User: The target is the putative N-acetyltransferase YsnE from Bacillales.

Target sequence: MVRIEQVLPTDQHLRRLIQALDEDLLQRYDEENIYTIDLDHPDTLKTTFMVAYVDDTPAGCGAIRSLDADSVELKRFFVDSTYRRQGIAGKMLQALEQRAIEQGCQWIRLETGAEQFEATAFYERNGYYRIPVFADYKDDGISLCYEKKLDLDK

Starting minibinder: MSRKEILYIYLEVIQKEYPEMNEKELRLEFRRRRLKGPYEEKMIFLKEAEELARKKGKDTEGLEKFLFN

This is the structural model for those sequences.
């Protein structure tokens, strides 16, 4: 049974999942190529965090943070490898997109590593398309940026 | 500055505290501070990096965002 829950940045399940994501990324990338979120920073007041549970066990997380009045950035999107192929990523993405819609945002944007082929395929399958780098991301062949237009009628 | 140049500012701050650390050790300590460090400790670390960047005639913009994002 998959349940998606909005949580505070102090939530211990969220913190463990984000730590696991960061540790996994650091197996593949140097520190200068990893973008994070500090859960203790005051800016987390601008961020919505969600945790996905499978039978009350935390299985994944994700966040959206405002970029401007019309758009959010999807960040810290992660499903634990033991829970993959159960549709959890799709359900989390839909929940985060719906929250962005509720906030009145027409656009959701993200960055992912160019060599994160499972992630790029997942986003493309879900209607995301490539865009130039945004915010502070660099056009350096390491980061790929995507966006999707959200249907505010939902 | 590039994100790599920013990283090296932070590594130099750590190296001044622990001159015997090699680059691998410096990167691990930076990683610990960035991912697990208390907010107050990170603000001190940021201020040290800003001061070092200023001594080098570098713009301090981007240092905070790199450490916290």
């Amino acid at each position: 049974m998959v349940r998606i829950e909005q949580v505070l940045p102090t939530d211990q399940h969220l913190r463990r999942l984000i730590q696991a994501l960061d540790e996994d990324l650091l197996q593949r990338y140097d520190e200068e190529n990893i973008y994070t979120i500090d859960l203790d920073h005051p800016d987390t007041l601008k961020t919505t965090f969600m945790v996905a549970y499978v039978d009350d066990t935390p299985a994944g997380c994700g966040a959206i943070r405002s970029l401007d009045a019309d758009s959010v950035e999807l960040k810290r999107f992660f499903v634990d490898s033991t829970y993959r192929r159960q549709g959890i990523a799709g359900k989390m993405l839909q929940a985060l997109e719906q929250r962005a819609i509720e906030q009145g945002c027409q656009w959701i944007r993200l960055e992912t590593g160019a060599e994160q082929f499972e992630a790029t395929a997942f986003y493309e399958r879900n209607g995301y398309y490539r865009i130039p780098v945004f915010a502070d991301y660099k056009d350096d062949g390491i980061s790929l940026c995507y966006e999707k237009k959200l249907d505010l009628d939902k | 500055m590039s994100r790599k140049e920013i990283l090296y500012i932070y590594l130099e701050v750590i190296q001044k505290e622990y001159p015997e650390m090699n680059e691998k050790e410096l990167r691990l300590e930076f990683r610990r501070r960035r991912l697990k460090g208390p907010y107050e400790e990170k603000m001190i670390f940021l201020k040290e990096a800003e001061e070092l960047a200023r001594k080098k005639g570098k713009d301090t913009e981007g240092l905070e965002k790199f450490l916290f994002n």

Reply: All structures here are computed, as is every verdict on whether a mutation helps, harms or preserves binding; none is measured.

User: What does the first round, L7R, K36E and K42Y in the binder, do?

Reply: It scores far below the starting design, which remains the reference. No reliable complex is predicted, so only the old contacts offer clues. L7 lies against the target's E31, K42 forms a salt bridge with its D38, and K36 only grazes it. Losing positive charge at two positions may hurt near an acidic surface.

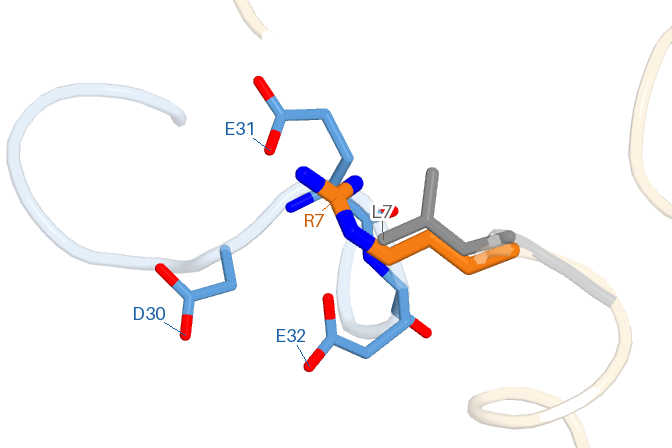
L7R overlaid on the earlier pose near target D30, E31 and E32, with the old side chain gray, the new orange and target residues blue. The close-ups each come from a single predicted structure, whose polar contacts are dashed; the text goes by what most predictions agree on, which may be fewer bonds.

User: How about R27E and F30Y, both in helix 2?

Reply: The pair is predicted to be highly deleterious, leaving the binder's placement uncertain. In the reference, R27 pairs with the target's E31 and E32, and F30 rests on E31. A glutamate facing two glutamates probably repels them, though the tyrosine may contribute.

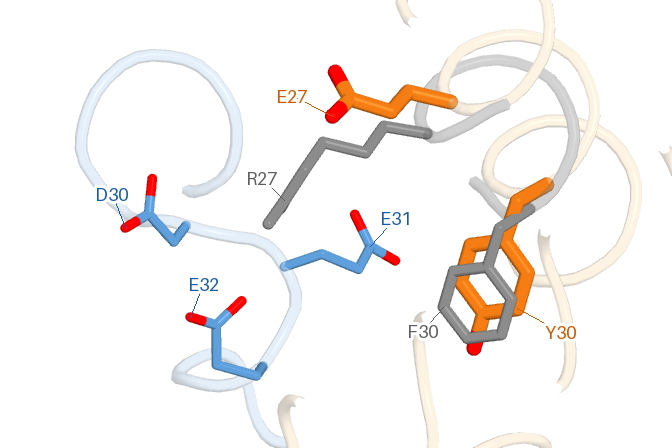
R27E and F30Y with target D30, E31 and E32.

User: And F68M with N69M, at the C-terminus?

Reply: This is predicted to be beneficial and becomes the reference. Both positions keep their backbone hydrogen bonds, 68 to the target's D38 and 69 to its T36. M68 still touches target H41. M69 gives up the asparagine's hydrogen bond to target R65, but lies against H41 and D43 and bonds to K75 through its backbone. Flexible methionines may fit this patch more closely. The binder's R3 also picks up target D140, I142 and S143.

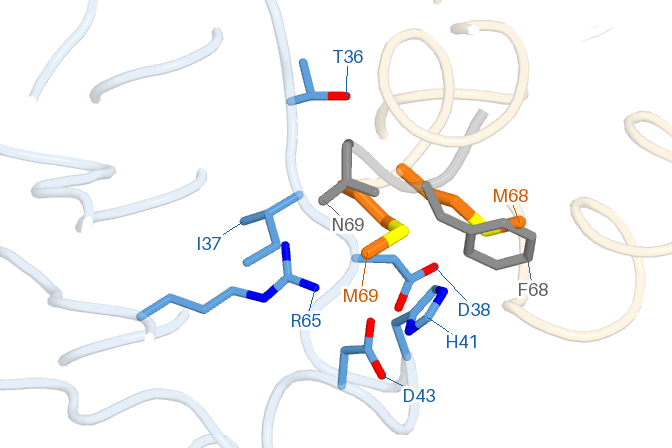
F68M and N69M with target T36, D38, H41, D43 and R65.

User: What happens with R27A and Y39M?

Reply: The variant falls far below the reference and has no dependable docking. Alanine cannot make R27's salt bridge to target E32, and methionine lacks the broad ring that Y39 lays across target D38, D40, H41 and P42. Either loss could be responsible.

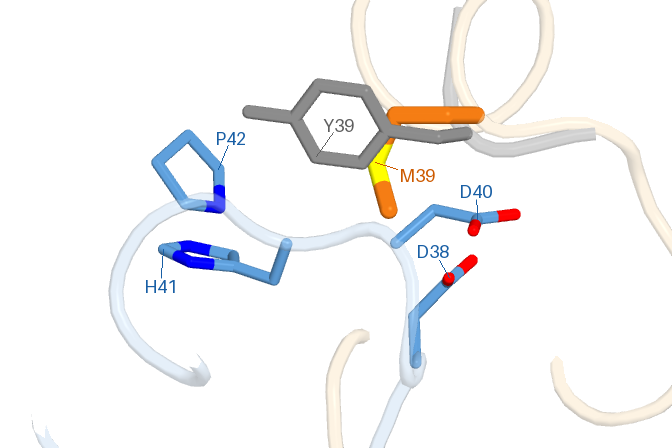
Y39M overlaid on the earlier pose near target D38, D40, H41 and P42.

User: What about L7F and K24E?

Reply: They score above the reference and are carried forward. F7, in helix 1, touches the target's E31 and E32 just as leucine does, while position 24 has no lasting contact either way. The ring may cover the glutamates' carbon stems better, but the contacts do not explain the gain.

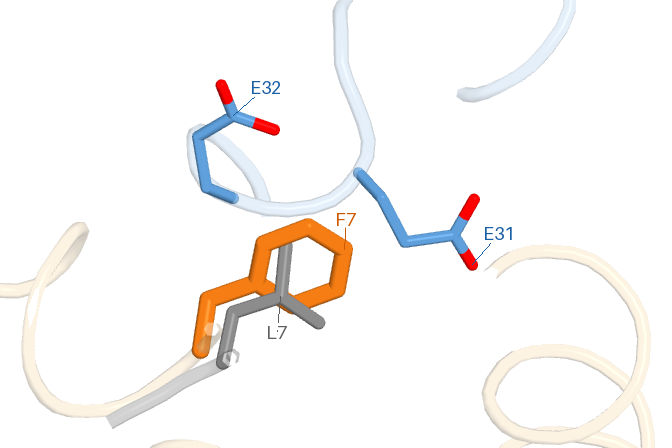
L7F with target E31 and E32.

User: How do R3K and E20D fare?

Reply: They are predicted to be neutral, so the reference stays. Like the arginine, K3 lies against target E32, N33 and Y35 and hydrogen-bonds to S143. It loses the D140 salt bridge, the I142 contact and a bond to N33's backbone, apparently at little cost. Position 20 sits in a loop off the interface.

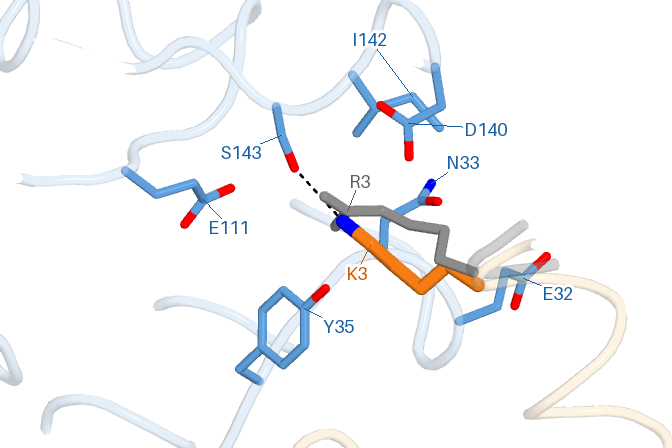
R3K with target E32, N33, Y35, D140, I142 and S143.

User: And F30A with R34W?

Reply: That combination is predicted to be very damaging. A30 no longer reaches target E31. W34 lies against target E31, I34 and T36, but loses the arginine's hydrogen bonds to the backbone of E31 and I34. Backbone carbonyls welcome arginine's several donors, so bulk is probably a poor substitute. The binder's R3 also loses target D140 and I142.

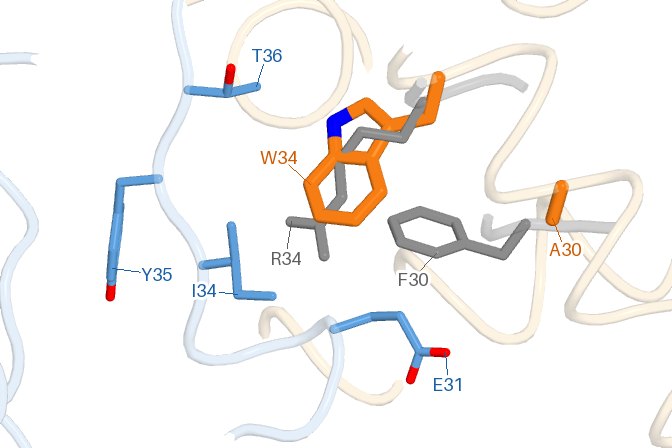
F30A and R34W with target E31, I34, Y35 and T36.

User: What do L67Y, M68F and M69Q do to the tail?

Reply: The design scores far below the reference. The backbone bonds to target T36 and D38 survive, and F68 simply restores the starting residue. Q69 hydrogen-bonds to target D43 but loses the methionine's packing on H41 and D43, along with a backbone bond to R65. Position 69 may prefer a nonpolar side chain, although these modest changes hardly explain so large a drop.

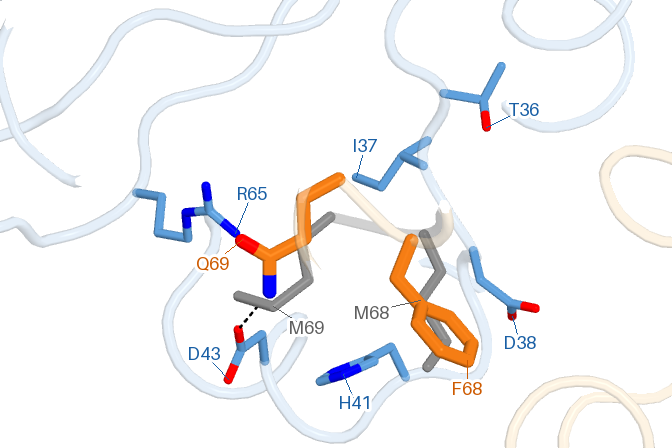
M68F and M69Q with target T36, D38, H41, D43 and R65.

User: How about F7P, L35I and F66D?

Reply: These are predicted to be strongly deleterious, with no trustworthy complex. Proline could break helix 1, where F7 covers target E31 and E32. Aspartate puts a negative charge where F66 meets target E32. Isoleucine branches closer to the backbone than L35, which touches target D22 and L26. Their effects cannot be separated.

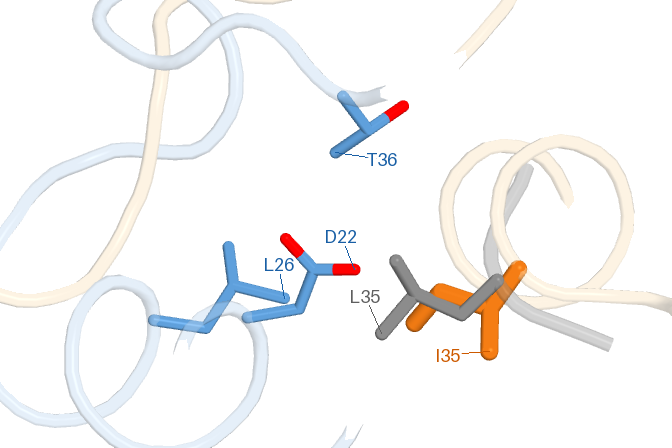
L35I overlaid on the earlier pose near target D22, L26 and T36.

User: And R31D, L35M and E61A?

Reply: The result is far below the reference, and the binding mode is unresolved. R31 forms a salt bridge with target E31, so aspartate there probably turns attraction into repulsion. E61A also removes a salt bridge to target K138, and L35M alters the side chain against target D22 and L26.

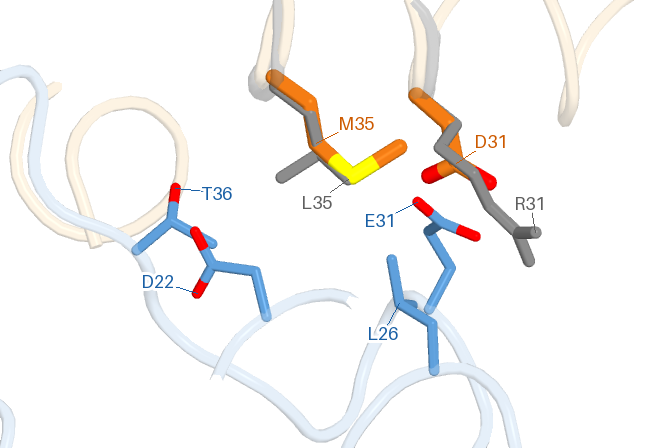
R31D and L35M overlaid on the earlier pose near target D22, L26, E31 and T36.

User: What is predicted for F30L, R34Y and K42E?

Reply: They are predicted to be severely damaging, and the binder finds no convincing position. Tyrosine is unlikely to reproduce R34's bonds to the target backbone, and K42E puts an acid opposite target D38. Both look more disruptive than trimming F30, beside target E31, to leucine.

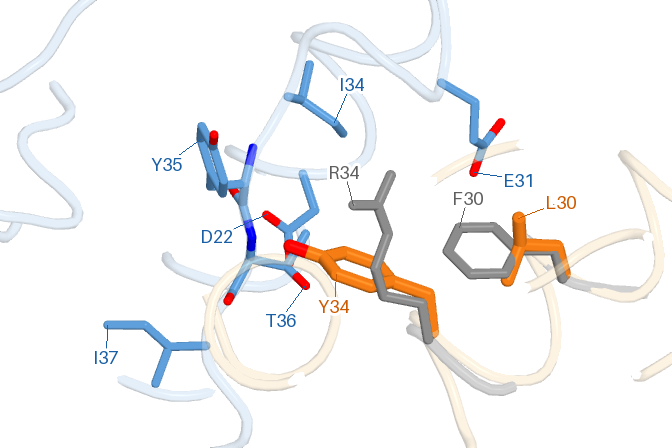
F30L and R34Y overlaid on the earlier pose near target E31, I34, Y35 and T36.

User: What if R3K is paired with I44K?

Reply: The pair is predicted to be tolerated, scoring level with the reference, which is kept. K3 holds target N33, Y35 and S143 while letting go of E32, D140 and I142. Position 44, in helix 3, makes no sustained contact with either side chain. Lysine again seems an adequate replacement for R3.

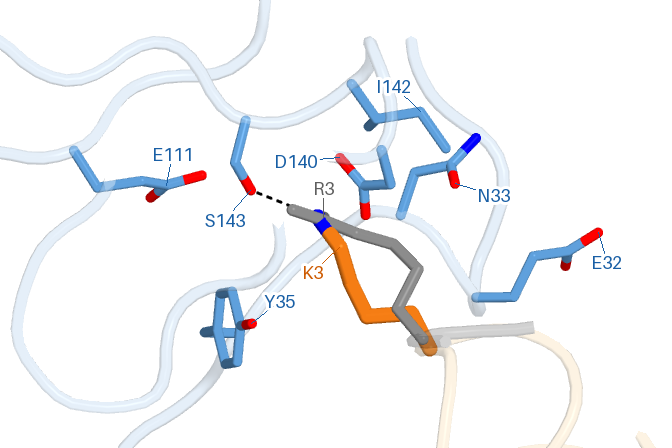
R3K with target E32, N33, Y35, D140, I142 and S143.

User: And M1K with K42Y?

Reply: This scores far below the reference, without a reliable complex. M1 only brushes target K138, whereas K42 pairs with target D38. Every variant replacing K42 has fared badly, which suggests that its charge matters, though it is never changed alone.

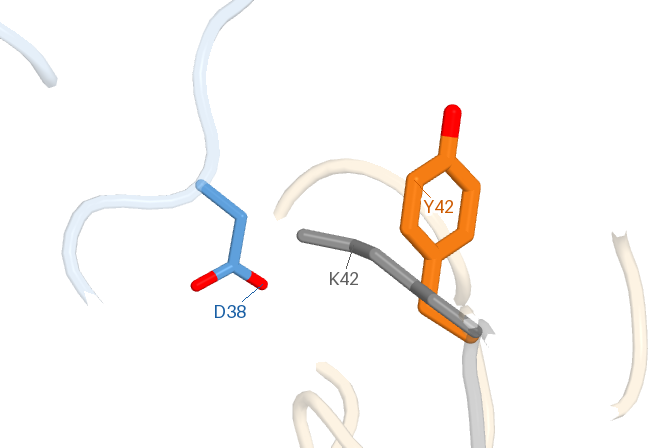
K42Y overlaid on the earlier pose near target D38.

User: How do R3L and K65E compare?

Reply: Together they are predicted to be highly deleterious, and their docking is uncertain. Leucine cannot hydrogen-bond to target S143 as arginine and lysine do. The binder's K65, in helix 4, lies against target Y35 and Y137 and pairs with D136, which a glutamate would probably repel.

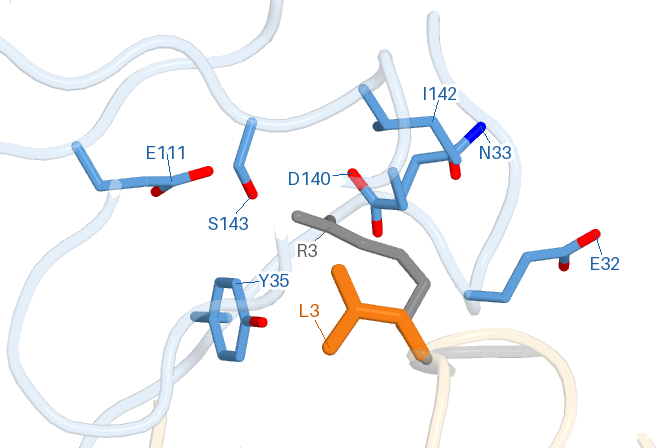
R3L overlaid on the earlier pose near target N33, Y35, D140, I142 and S143.

User: What about R3V and F30N?

Reply: They land far below the reference, with no credible placement. Valine is short and nonpolar, so it cannot supply R3's bonds to target D140 and S143. Asparagine removes the ring that rests on target E31, which may add to the loss.

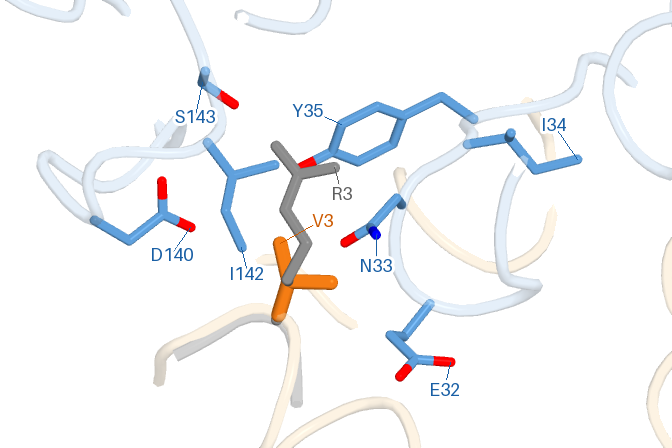
R3V overlaid on the earlier pose near target N33, Y35, D140, I142 and S143.

User: And S2T, R3K and R31K?

Reply: The trio is predicted to be advantageous and becomes the reference. T2, like the serine, has no stable target contact. K3 here keeps target D140 and I142 as well as N33, Y35 and S143. K31 stays on target L26 but releases E31, which now pairs with the binder's R27 and loses touch with its F30. Since R3K is neutral in its other pairings, the gain may come from S2T, R31K or the combination.

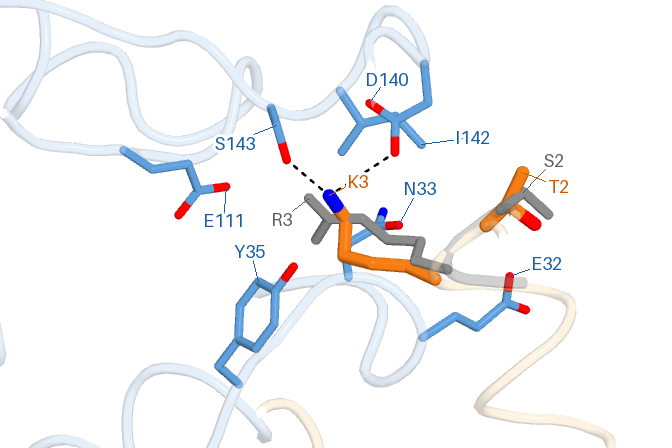
S2T and R3K with target N33, Y35, D140, I142 and S143.

User: What do L35Y, F66H and L67F do?

Reply: They score below the reference. Y35 in the binder keeps target D22 and L26 but trades E23 for T36. H66 gains a hydrogen bond to target E32's backbone, yet both 66 and 67 lose their backbone bonds to target T36. R34 also loses its bond to target E31. A looser hold on the target backbone may explain the decline.

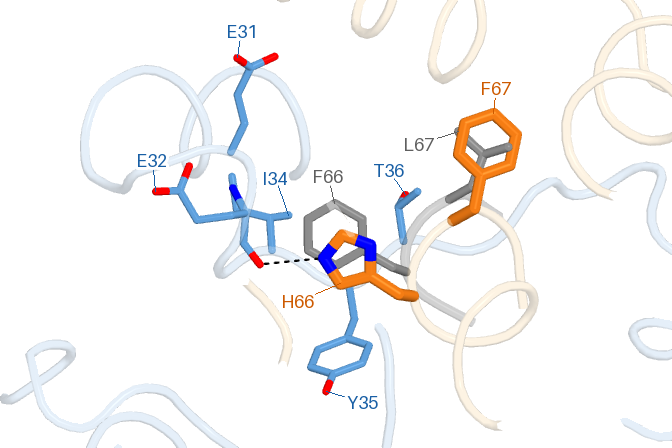
F66H and L67F with target E31, E32, I34, Y35 and T36.

User: How about E20D with F30L?

Reply: This is predicted to be neutral, and the reference is unchanged. Neither position has a persistent target contact before or after. Leucine is evidently acceptable at 30 in this background, which points toward R34Y or K42E as the trouble when F30L accompanies them.

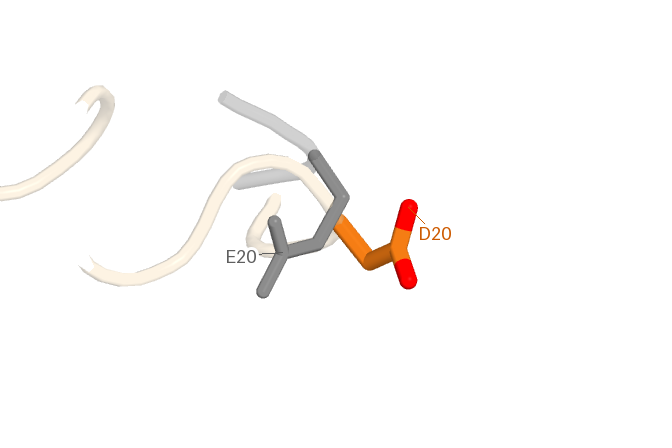
E20D, with no target residue near enough to draw.

User: And F7K with K65Y?

Reply: The variant scores far below the reference. K7 gains a salt bridge to target E32, while the binder's R27 loses its own. Y65 spreads over more of the target and hydrogen-bonds to its R65 and E73, but gives up the D136 salt bridge. The binder's E61 also loses target K138. The new contacts apparently fail to repay those displaced.

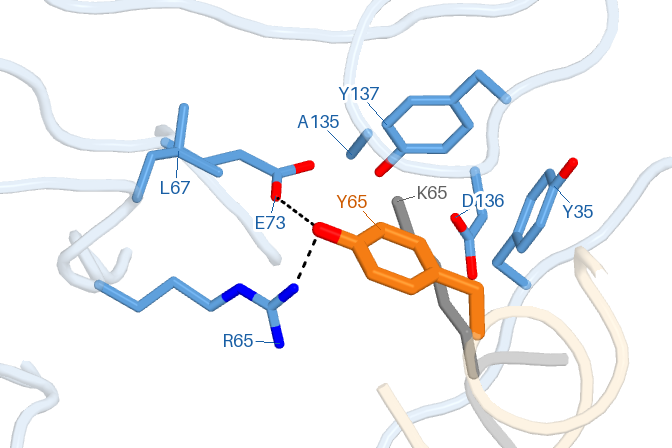
K65Y with target Y35, R65, E73, A135, D136 and Y137.

User: Which design comes out best, and what does this target want?

Reply: The best carries S2T, R3K, L7F, K24E, R31K, F68M and N69M. It scores far above the start, with a confidently predicted interface.

Final sequence: MTKKEIFYIYLEVIQKEYPEMNEEELRLEFKRRRLKGPYEEKMIFLKEAEELARKKGKDTEGLEKFLMM

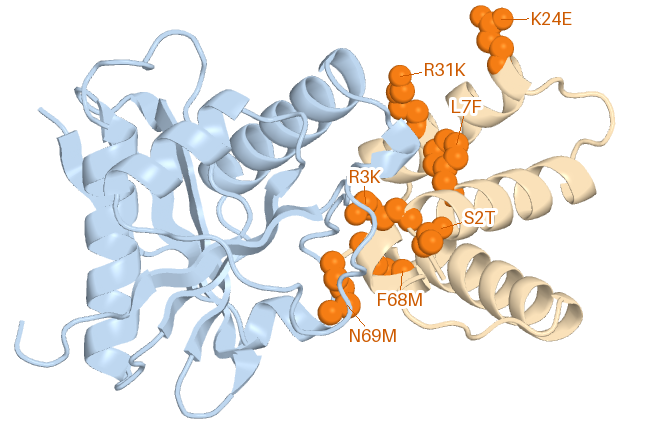
The final complex, target pale blue and binder pale orange, with side chains that differ from the start as orange spheres.

The predictions favor positive side chains facing this acidic surface: R27 at target E31 and E32, K42 at D38, K65 at D136, and lysine or arginine at 3, near D140 and S143. They also favor R34 for bonding to the target backbone, and K31 against target L26.

For packing, they favor F7 and F66 at target E32, L35 at D22 and L26, and Y39 across D38 to P42. Methionines suit 68 and 69, beside target H41, with the tail's backbone bonded to T36 and D38. Positions 20 and 44 tolerate the changes tried, and 30 accepts leucine.

The predictions disfavor acids at 27, 31, 42, 65 and 66, aromatic rings in place of R34, K42 or K65, nonpolar residues at 3, and proline in helix 1. Because mutations always come in groups, each of these preferences is an inference.